Q: The target is an HTH marR-type domain-containing protein, with this sequence: MKPLPPPTQLSATDYELLADFRYALRRFAAFSENAAAGLDLMPQQHQALLAIKGTRKSTPGRRGLYVGEIAERLLIRPHTAAELVGRLARLDLVSREGDPEDGRRVEVVLTAKAERMLEDLSASHLEELRAMRPLLTRLLTRIGDDPSQD

The starting minibinder is: PSPVEKGLEQVVAIAKQYGIDKNTLYNIYAYYRDAKARGEDPGGDEDDEGLSPTERSSKMILRIMDEADFDKNITPDEMEKELDALFQ

Modelled complex:
Amino acid sequence: MKPLPPPTQLSATDYELLADFRYALRRFAAFSENAAAGLDLMPQQHQALLAIKGTRKSTPGRRGLYVGEIAERLLIRPHTAAELVGRLARLDLVSREGDPEDGRRVEVVLTAKAERMLEDLSASHLEELRAMRPLLTRLLTRIGDDPSQD
Amino acid sequence: PSPVEKGLEQVVAIAKQYGIDKNTLYNIYAYYRDAKARGEDPGGDEDDEGLSPTERSSKMILRIMDEADFDKNITPDEMEKELDALFQ
């Protein structure tokens, strides 16, 4: 009789880790949705503006993201990103500009209006992240733990 | 009319039929150009069962743009001007 492979051993602390992680995600999302709603932004609209602002641009001339990059960062389909960018343009939150480094491509760039809205939102979001630091630290520590060592 | 002029009439007609406004249609074109610049097939997912009618219309639009070589035959500025005219 061949020995069966050992079963995956899950402990109560493994379930607590998974539950705490989902709580942390839900807590931050709920905070963020409420703050964005205070400025009449839908959650995806806020997420797109932040992605455009916060994604590192490796090319010195780039100021924004391509529609496909927005789709990738938000984990949405290209059509959904195209519709979203259209709504942001109608709200005067983005403009579409030719890419000075590659004239075949069009960048989606934040307007001054959008920059101001993000400034208002970002301070409170960073403060909520700091308030969540004890929870986040526990999560990171437990992900690194080796239960066979203790 | 040229292939790009026929293609433009076709994509605008599809957009109007499915409630895709001019800003969204322009953004589909921008996505198309980006994919072409990277050497990718902008509409190449053939297993898109479960797509909404508007998502399927976007794939049809991308195919028309590719077949008419929009990346070579209409610039972003020309596209914006044409859409402004065709959507009023």

A: All structures and outcomes here are computed predictions, plausible but not verified by measurement.

Q: What does Thr54Lys, in the binder's third helix, do?

A: Computed binding goes up, and this variant becomes the incumbent, the design on which further substitutions are made and judged. Thr54 only grazes the target's His79 and Glu83. The longer lysine lies against His79 and forms a salt bridge with Glu83, so both its reach and its positive charge probably help.

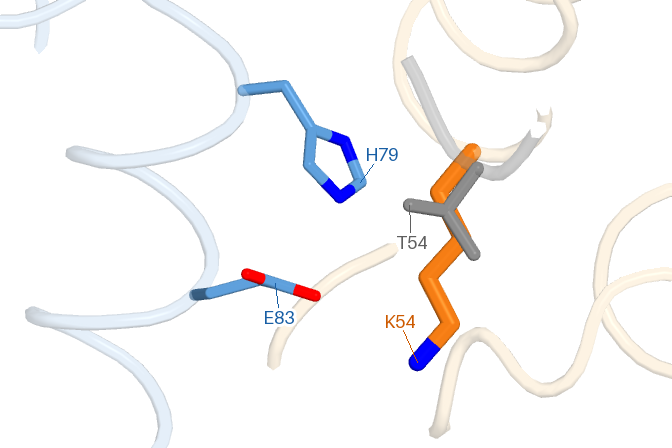
Thr54Lys is shown with the old side chain in gray, the new one in orange, and target residues His79 and Glu83 in blue. In every panel, a dashed line is a polar contact in that particular model; the text counts only contacts that most of the models share.

Q: How about Asn23Asp, in the binder's second helix?

A: It gives a better predicted binder, which takes over as the incumbent. Asn23 touches the target's Gly86 and hydrogen bonds to Arg96. Aspartate is nearly the same size but negatively charged, and it forms salt bridges with Arg90 and Arg96. Matching the charge of this basic patch is the likely benefit.

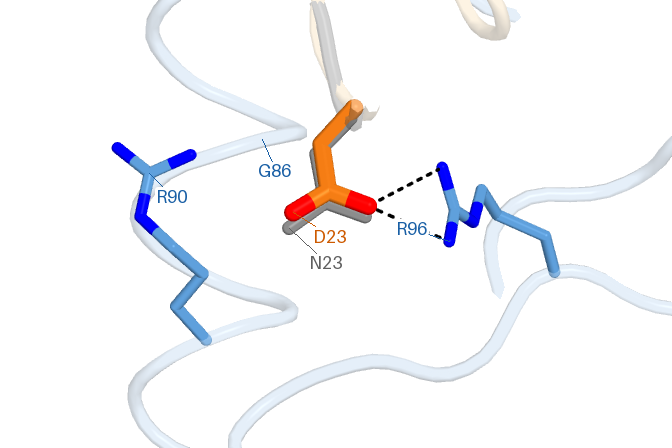
Asn23Asp is shown with target residues Gly86, Arg90 and Arg96.

Q: And Thr24His, next door on that helix?

A: That variant is inferior by the score, so Thr24 stays. Either side chain rests on the target's Ala82 and Glu83, but the surroundings change. Although binder Asp23 gains contact with target Gly86, the binder's Ile20 and Lys54 come away from His79, and its Leu51 from Arg77. The bulkier ring may disturb the fit of these other residues.

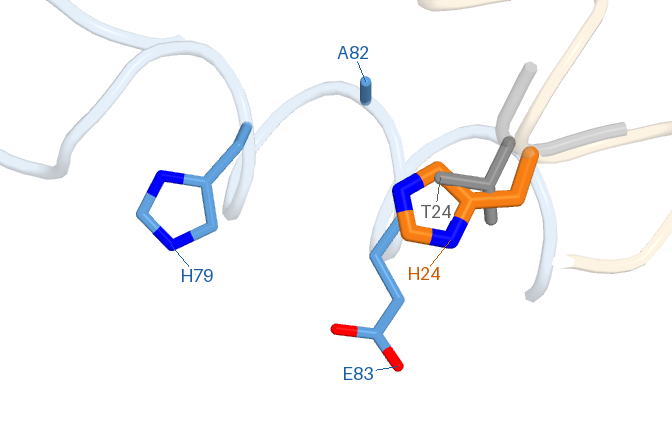
Thr24His appears beside the target's His79, Ala82 and Glu83.

Q: Farther along the second helix, what comes of Asp34Glu?

A: Computed binding is about level, and the incumbent stands. Asp34 sits against the target's Tyr66 and forms a salt bridge with Arg105. Glutamate, one carbon longer, keeps Tyr66 but exchanges the bridge for contact with Val67 and hydrogen bonds to the backbone of Val67 and Gly68. The exchange appears to be an even one.

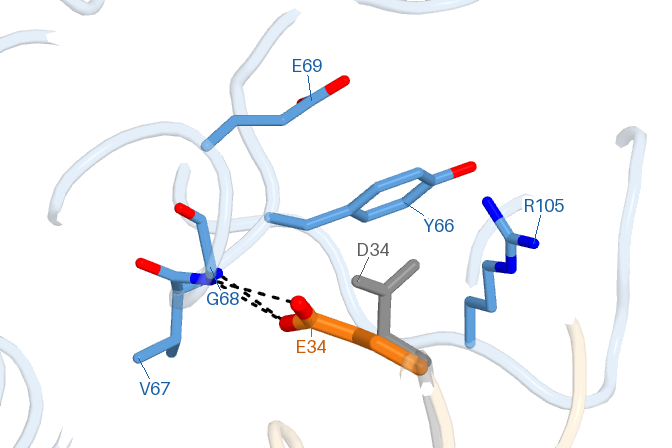
Asp34Glu is drawn with target residues Tyr66, Val67, Gly68, Glu69 and Arg105.

Q: Arg38Glu reverses a charge on the same helix. How does it fare?

A: The reversal is computed to be unfavorable and is dropped. Binder Arg38 lies near the target's Arg105, positive beside positive, whereas glutamate contacts that arginine and forms a salt bridge with it. This looks like better chemistry, so the contacts do not explain the result.

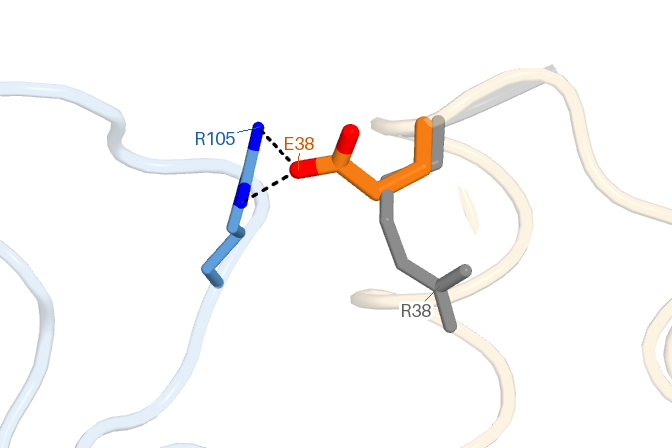
Arg38Glu is shown next to the target's Arg105.

Q: What about Asn27Asp, also in the second helix?

A: Computed binding falls sharply, and Asn27 is retained. The asparagine nestles against the target's Ala82 and Val85 and hydrogen bonds to the backbone of Ala82. The variant cannot be placed reliably on the target, so its contacts are unknown. Aspartate lacks the amide's hydrogen bond donor and would put a charge against nonpolar side chains, which may be why a substitution that helps at position 23 hurts here.

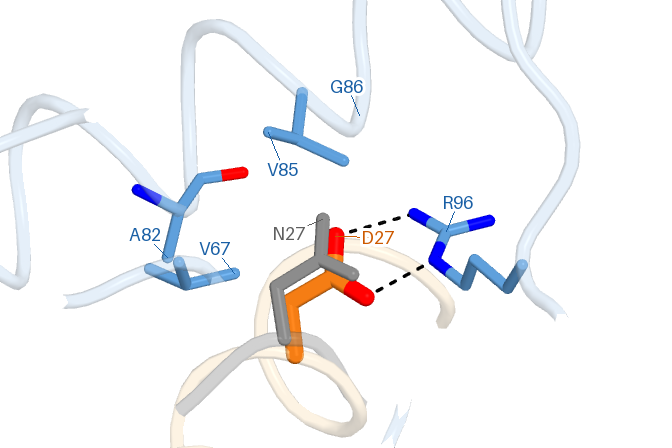
Asn27Asp appears among target residues Val67, Ala82, Val85, Gly86 and Arg96.

Q: What happens with Glu55Val, in the binder's third helix?

A: It makes a far poorer predicted binder and is set aside. Glu55 forms a salt bridge with the target's Arg77 and lies against both Arg77 and His79. With valine, no dependable bound arrangement emerges. A short, nonpolar side chain cannot pair with arginine, and valine is also less suited to a helix, so either could contribute.

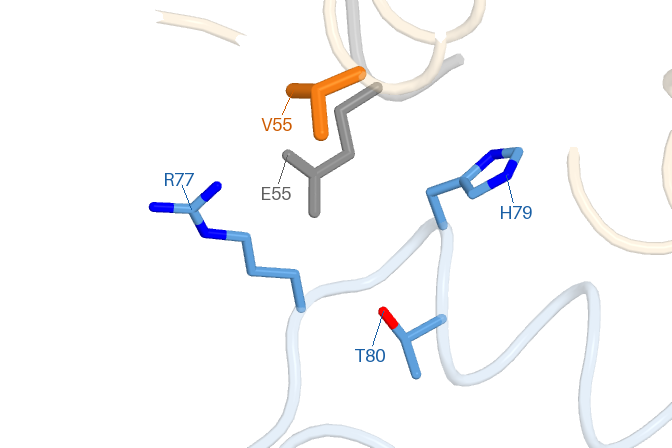
The Glu55Val variant is laid onto the earlier design's pose, with target residues Arg77, His79 and Thr80.

Q: Back in the second helix, how does Thr24Ser compare?

A: It is far inferior by the score, and threonine stays. Thr24 fits against the target's Ala82 and Glu83, while the serine variant's position on the target is uncertain. Serine keeps the hydroxyl and lacks only a methyl group. Since the larger histidine also does worse, this spot seems to need threonine's particular size and shape.

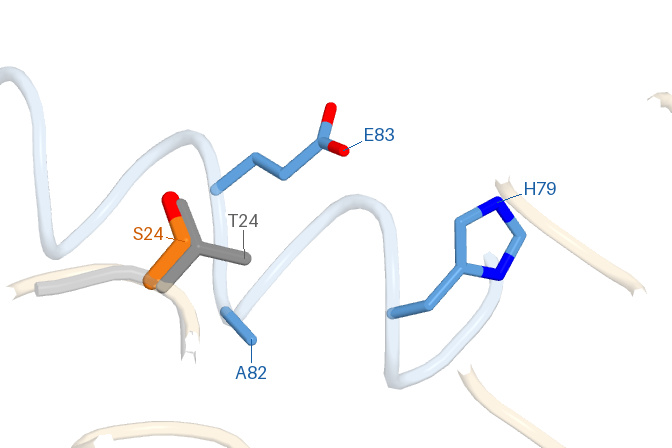
Thr24Ser is drawn beside the target's His79, Ala82 and Glu83.

Q: Asp34Tyr puts an aromatic ring on that helix. What is the result?

A: Predicted binding hardly moves, so the incumbent keeps Asp34. Tyrosine gives up the salt bridge to the target's Arg105 but spreads over Tyr66, Gly68, Glu69 and Glu72, hydrogen bonding to Glu72. Meanwhile, binder Tyr31 loses touch with target Val67. The added surface presumably just offsets the losses.

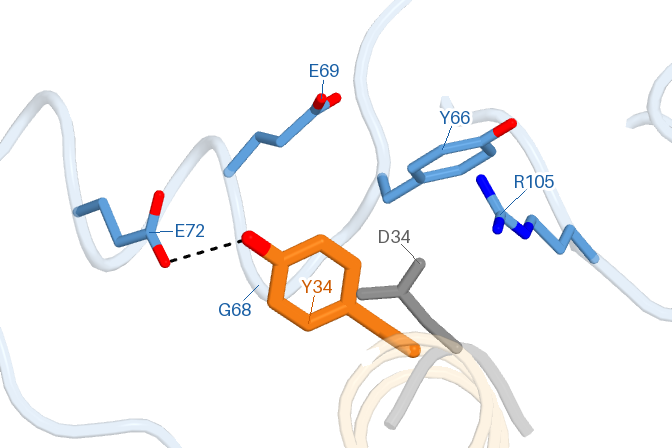
Asp34Tyr is shown with target residues Tyr66, Gly68, Glu69, Glu72 and Arg105.

Q: And Arg33Asn, one position earlier?

A: This substitution is computed to be favorable, and it joins Lys54 and Asp23 in the incumbent. Binder Arg33 leans on the target's Arg104 and hydrogen bonds to its backbone, but in doing so brings like charges together. Asparagine preserves the contact and the hydrogen bond without the charge, so relief of repulsion is the probable reason.

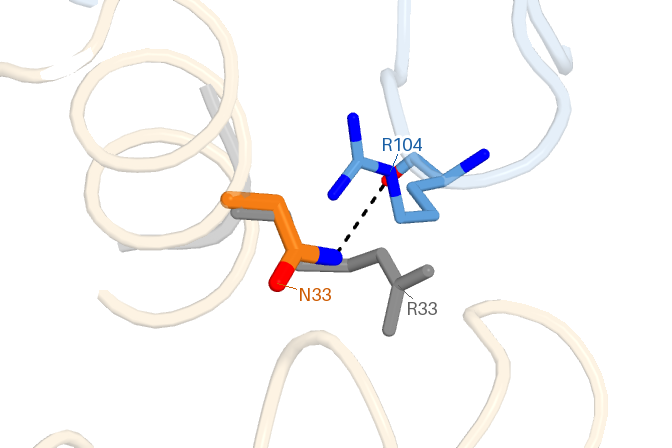
Arg33Asn appears alongside the target's Arg104.

Q: What does Asp34Pro do to that design?

A: Computed binding goes down steeply, and the variant is discarded. Proline still touches the target's Tyr66 and Arg105 but cannot make aspartate's salt bridge. The binder's Ala37 and Arg38 move away from Arg105, and its Glu40 comes close to the similarly charged target Glu72. Proline has no backbone amide hydrogen and may distort the helix. The missing bridge alone is an unlikely cause, since glutamate and tyrosine manage without it.

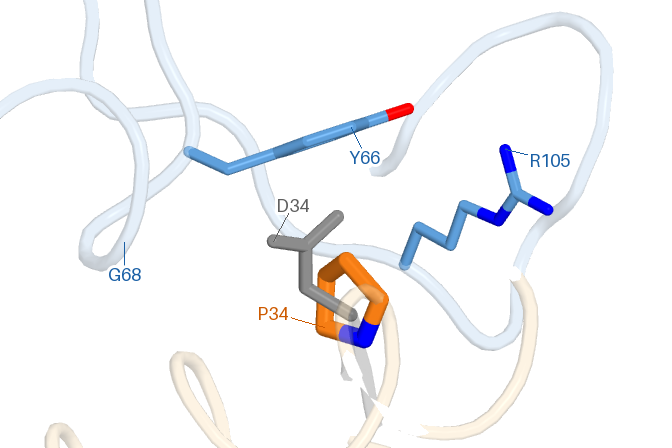
Asp34Pro is drawn with the target's Tyr66, Gly68 and Arg105.

Q: How does Ser58Tyr, in the third helix, turn out?

A: By the score it roughly ties the incumbent, and it is not carried forward. Ser58 touches the target's His79 and hydrogen bonds to it. Tyrosine stays against His79 but extends to Glu83 and hydrogen bonds there instead. The binder's Ile20 and Lys54 lose their contact with His79, so the ring may gain only what it takes from its neighbours.

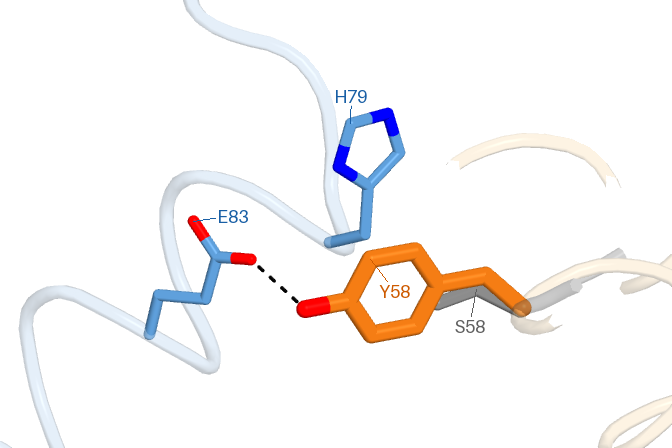
Ser58Tyr is shown near target residues His79 and Glu83.

Q: What about Asp34Arg in the second helix?

A: The result is a much poorer predicted binder, leaving Asp34 in place. Aspartate contacts the target's Tyr66 and pairs with Arg105, but the arginine variant yields no trustworthy complex to compare. A long, positive side chain would plausibly repel Arg105, a problem that neither glutamate nor neutral tyrosine poses.

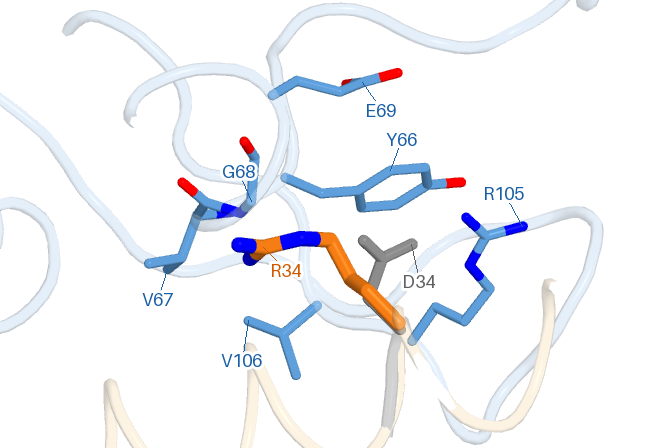
The Asp34Arg variant is overlaid on the earlier design's pose, with target residues including Tyr66, Glu69 and Arg105.

Q: Glu55Asp shortens a side chain in the third helix. What follows?

A: It is computed to be about neutral, and Glu55 remains. Aspartate keeps the salt bridge with the target's Arg77 and rests on that arginine, where glutamate rests on His79. Binder Lys54 also gains a backbone hydrogen bond to His79. Set beside the valine result, this suggests that negative charge matters more than length at position 55.

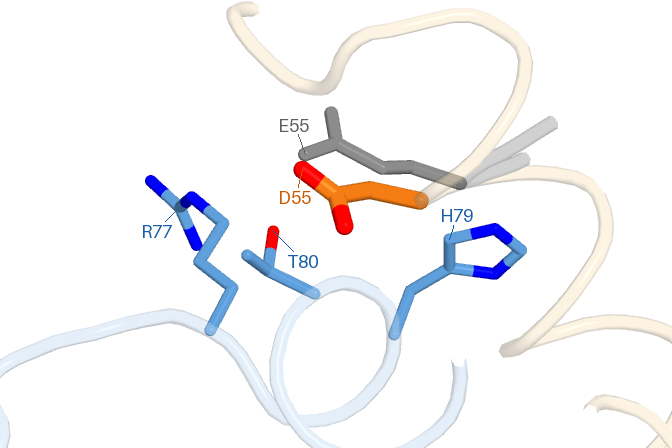
Glu55Asp appears with the target's Arg77, His79 and Thr80.

Q: What is the effect of Tyr26Val, in the second helix?

A: There is little change in computed binding, and the incumbent holds. Tyr26 spans the target's Arg96 and Val106, while valine reaches only Arg96. Binder Asp23 also loses its salt bridge with Arg96, and binder Ala30 its contact with Val106. Why these losses cost so little is not evident from the contacts.

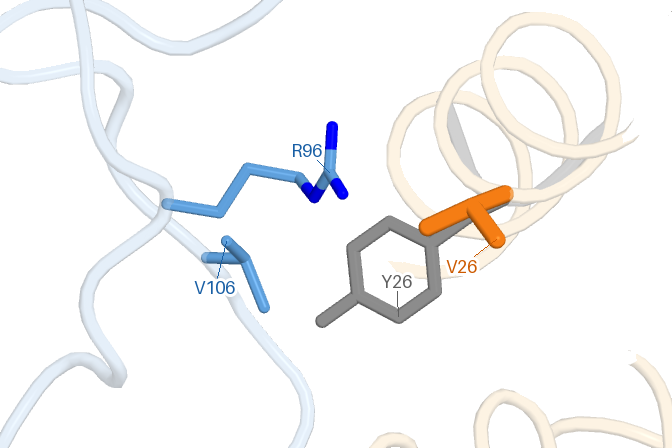
Tyr26Val is drawn beside target residues Arg96 and Val106.

Q: And Ala30Trp, a helical turn along?

A: That is computed to be strongly unfavorable, so alanine is kept. Ala30 sits against the target's Val106. Tryptophan covers Arg104, Arg105 and Val106, but the binder's Tyr26 and Pro76 lose Val106, and its Glu55 loses target His79. The large ring probably wedges apart surfaces that alanine lets lie close.

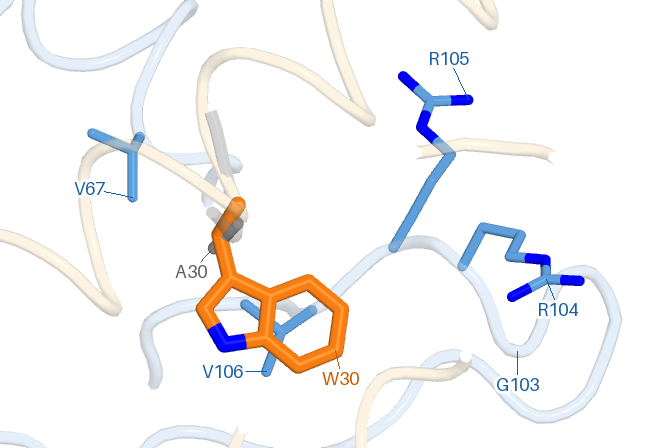
Ala30Trp is shown among the target's Val67, Gly103, Arg104, Arg105 and Val106.

Q: How does Leu51Trp do, in the loop before the binder's third helix?

A: It is a comparable predicted binder, and Leu51 stays. Leucine and tryptophan each lie against the target's Arg77. The loop seems to have room for the larger side chain, which finds no new partner.

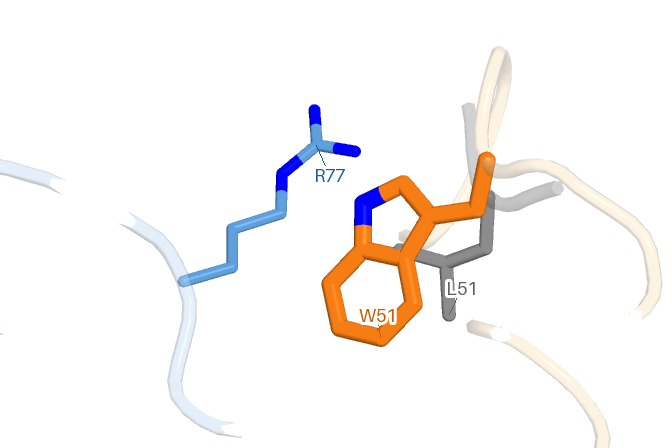
Leu51Trp appears next to the target's Arg77.

Q: Which design is best overall?

A: The incumbent carrying Thr54Lys, Asn23Asp and Arg33Asn, which is far superior to the start by the score. Its sequence is: PSPVEKGLEQVVAIAKQYGIDKDTLYNIYAYYNDAKARGEDPGGDEDDEGLSPKERSSKMILRIMDEADFDKNITPDEMEKELDALFQ

Its interface is predicted with confidence, although the salt bridges from binder Lys54 to target Glu83 and from binder Asp23 to target Arg90 are absent in this model, making those pairings less certain.

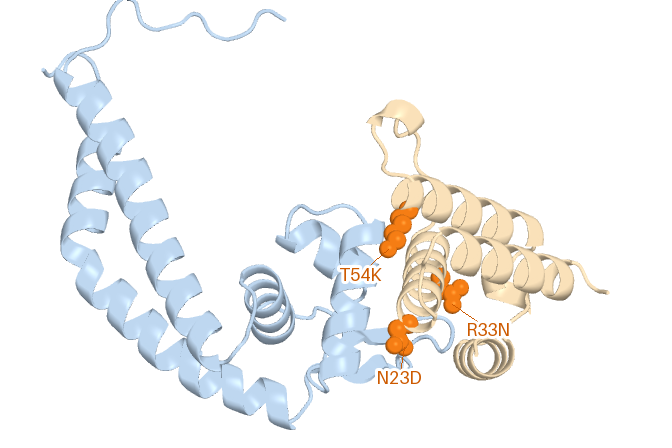
The whole final complex has the target in pale blue, the binder in pale orange, and side chains that differ from the start as orange spheres.

Q: What does this target want from a binder?

A: The predictions favor a closely fitting second helix, with threonine at binder position 24 and asparagine at 27 around the target's Ala82, and a small residue at 30 against Val106. Binder Tyr31 also meets target Val67, Gly68 and Pro78, though no variant tests it.

Around that core, they favor acidic or neutral partners for the target's arginines: aspartate at 23 for Arg96, either acid at 55 for Arg77, and asparagine at 33 for Arg104. Lysine is preferred to threonine at 54, by target His79. Position 34 accepts aspartate, glutamate or tyrosine, and 26, 51 and 58 tolerate the alternatives tried.

They disfavor serine or histidine at 24, aspartate at 27, tryptophan at 30, proline or arginine at 34, and valine at 55. Glutamate at 38 is disfavored too, despite its salt bridge, so charge matching on this target needs checking position by position.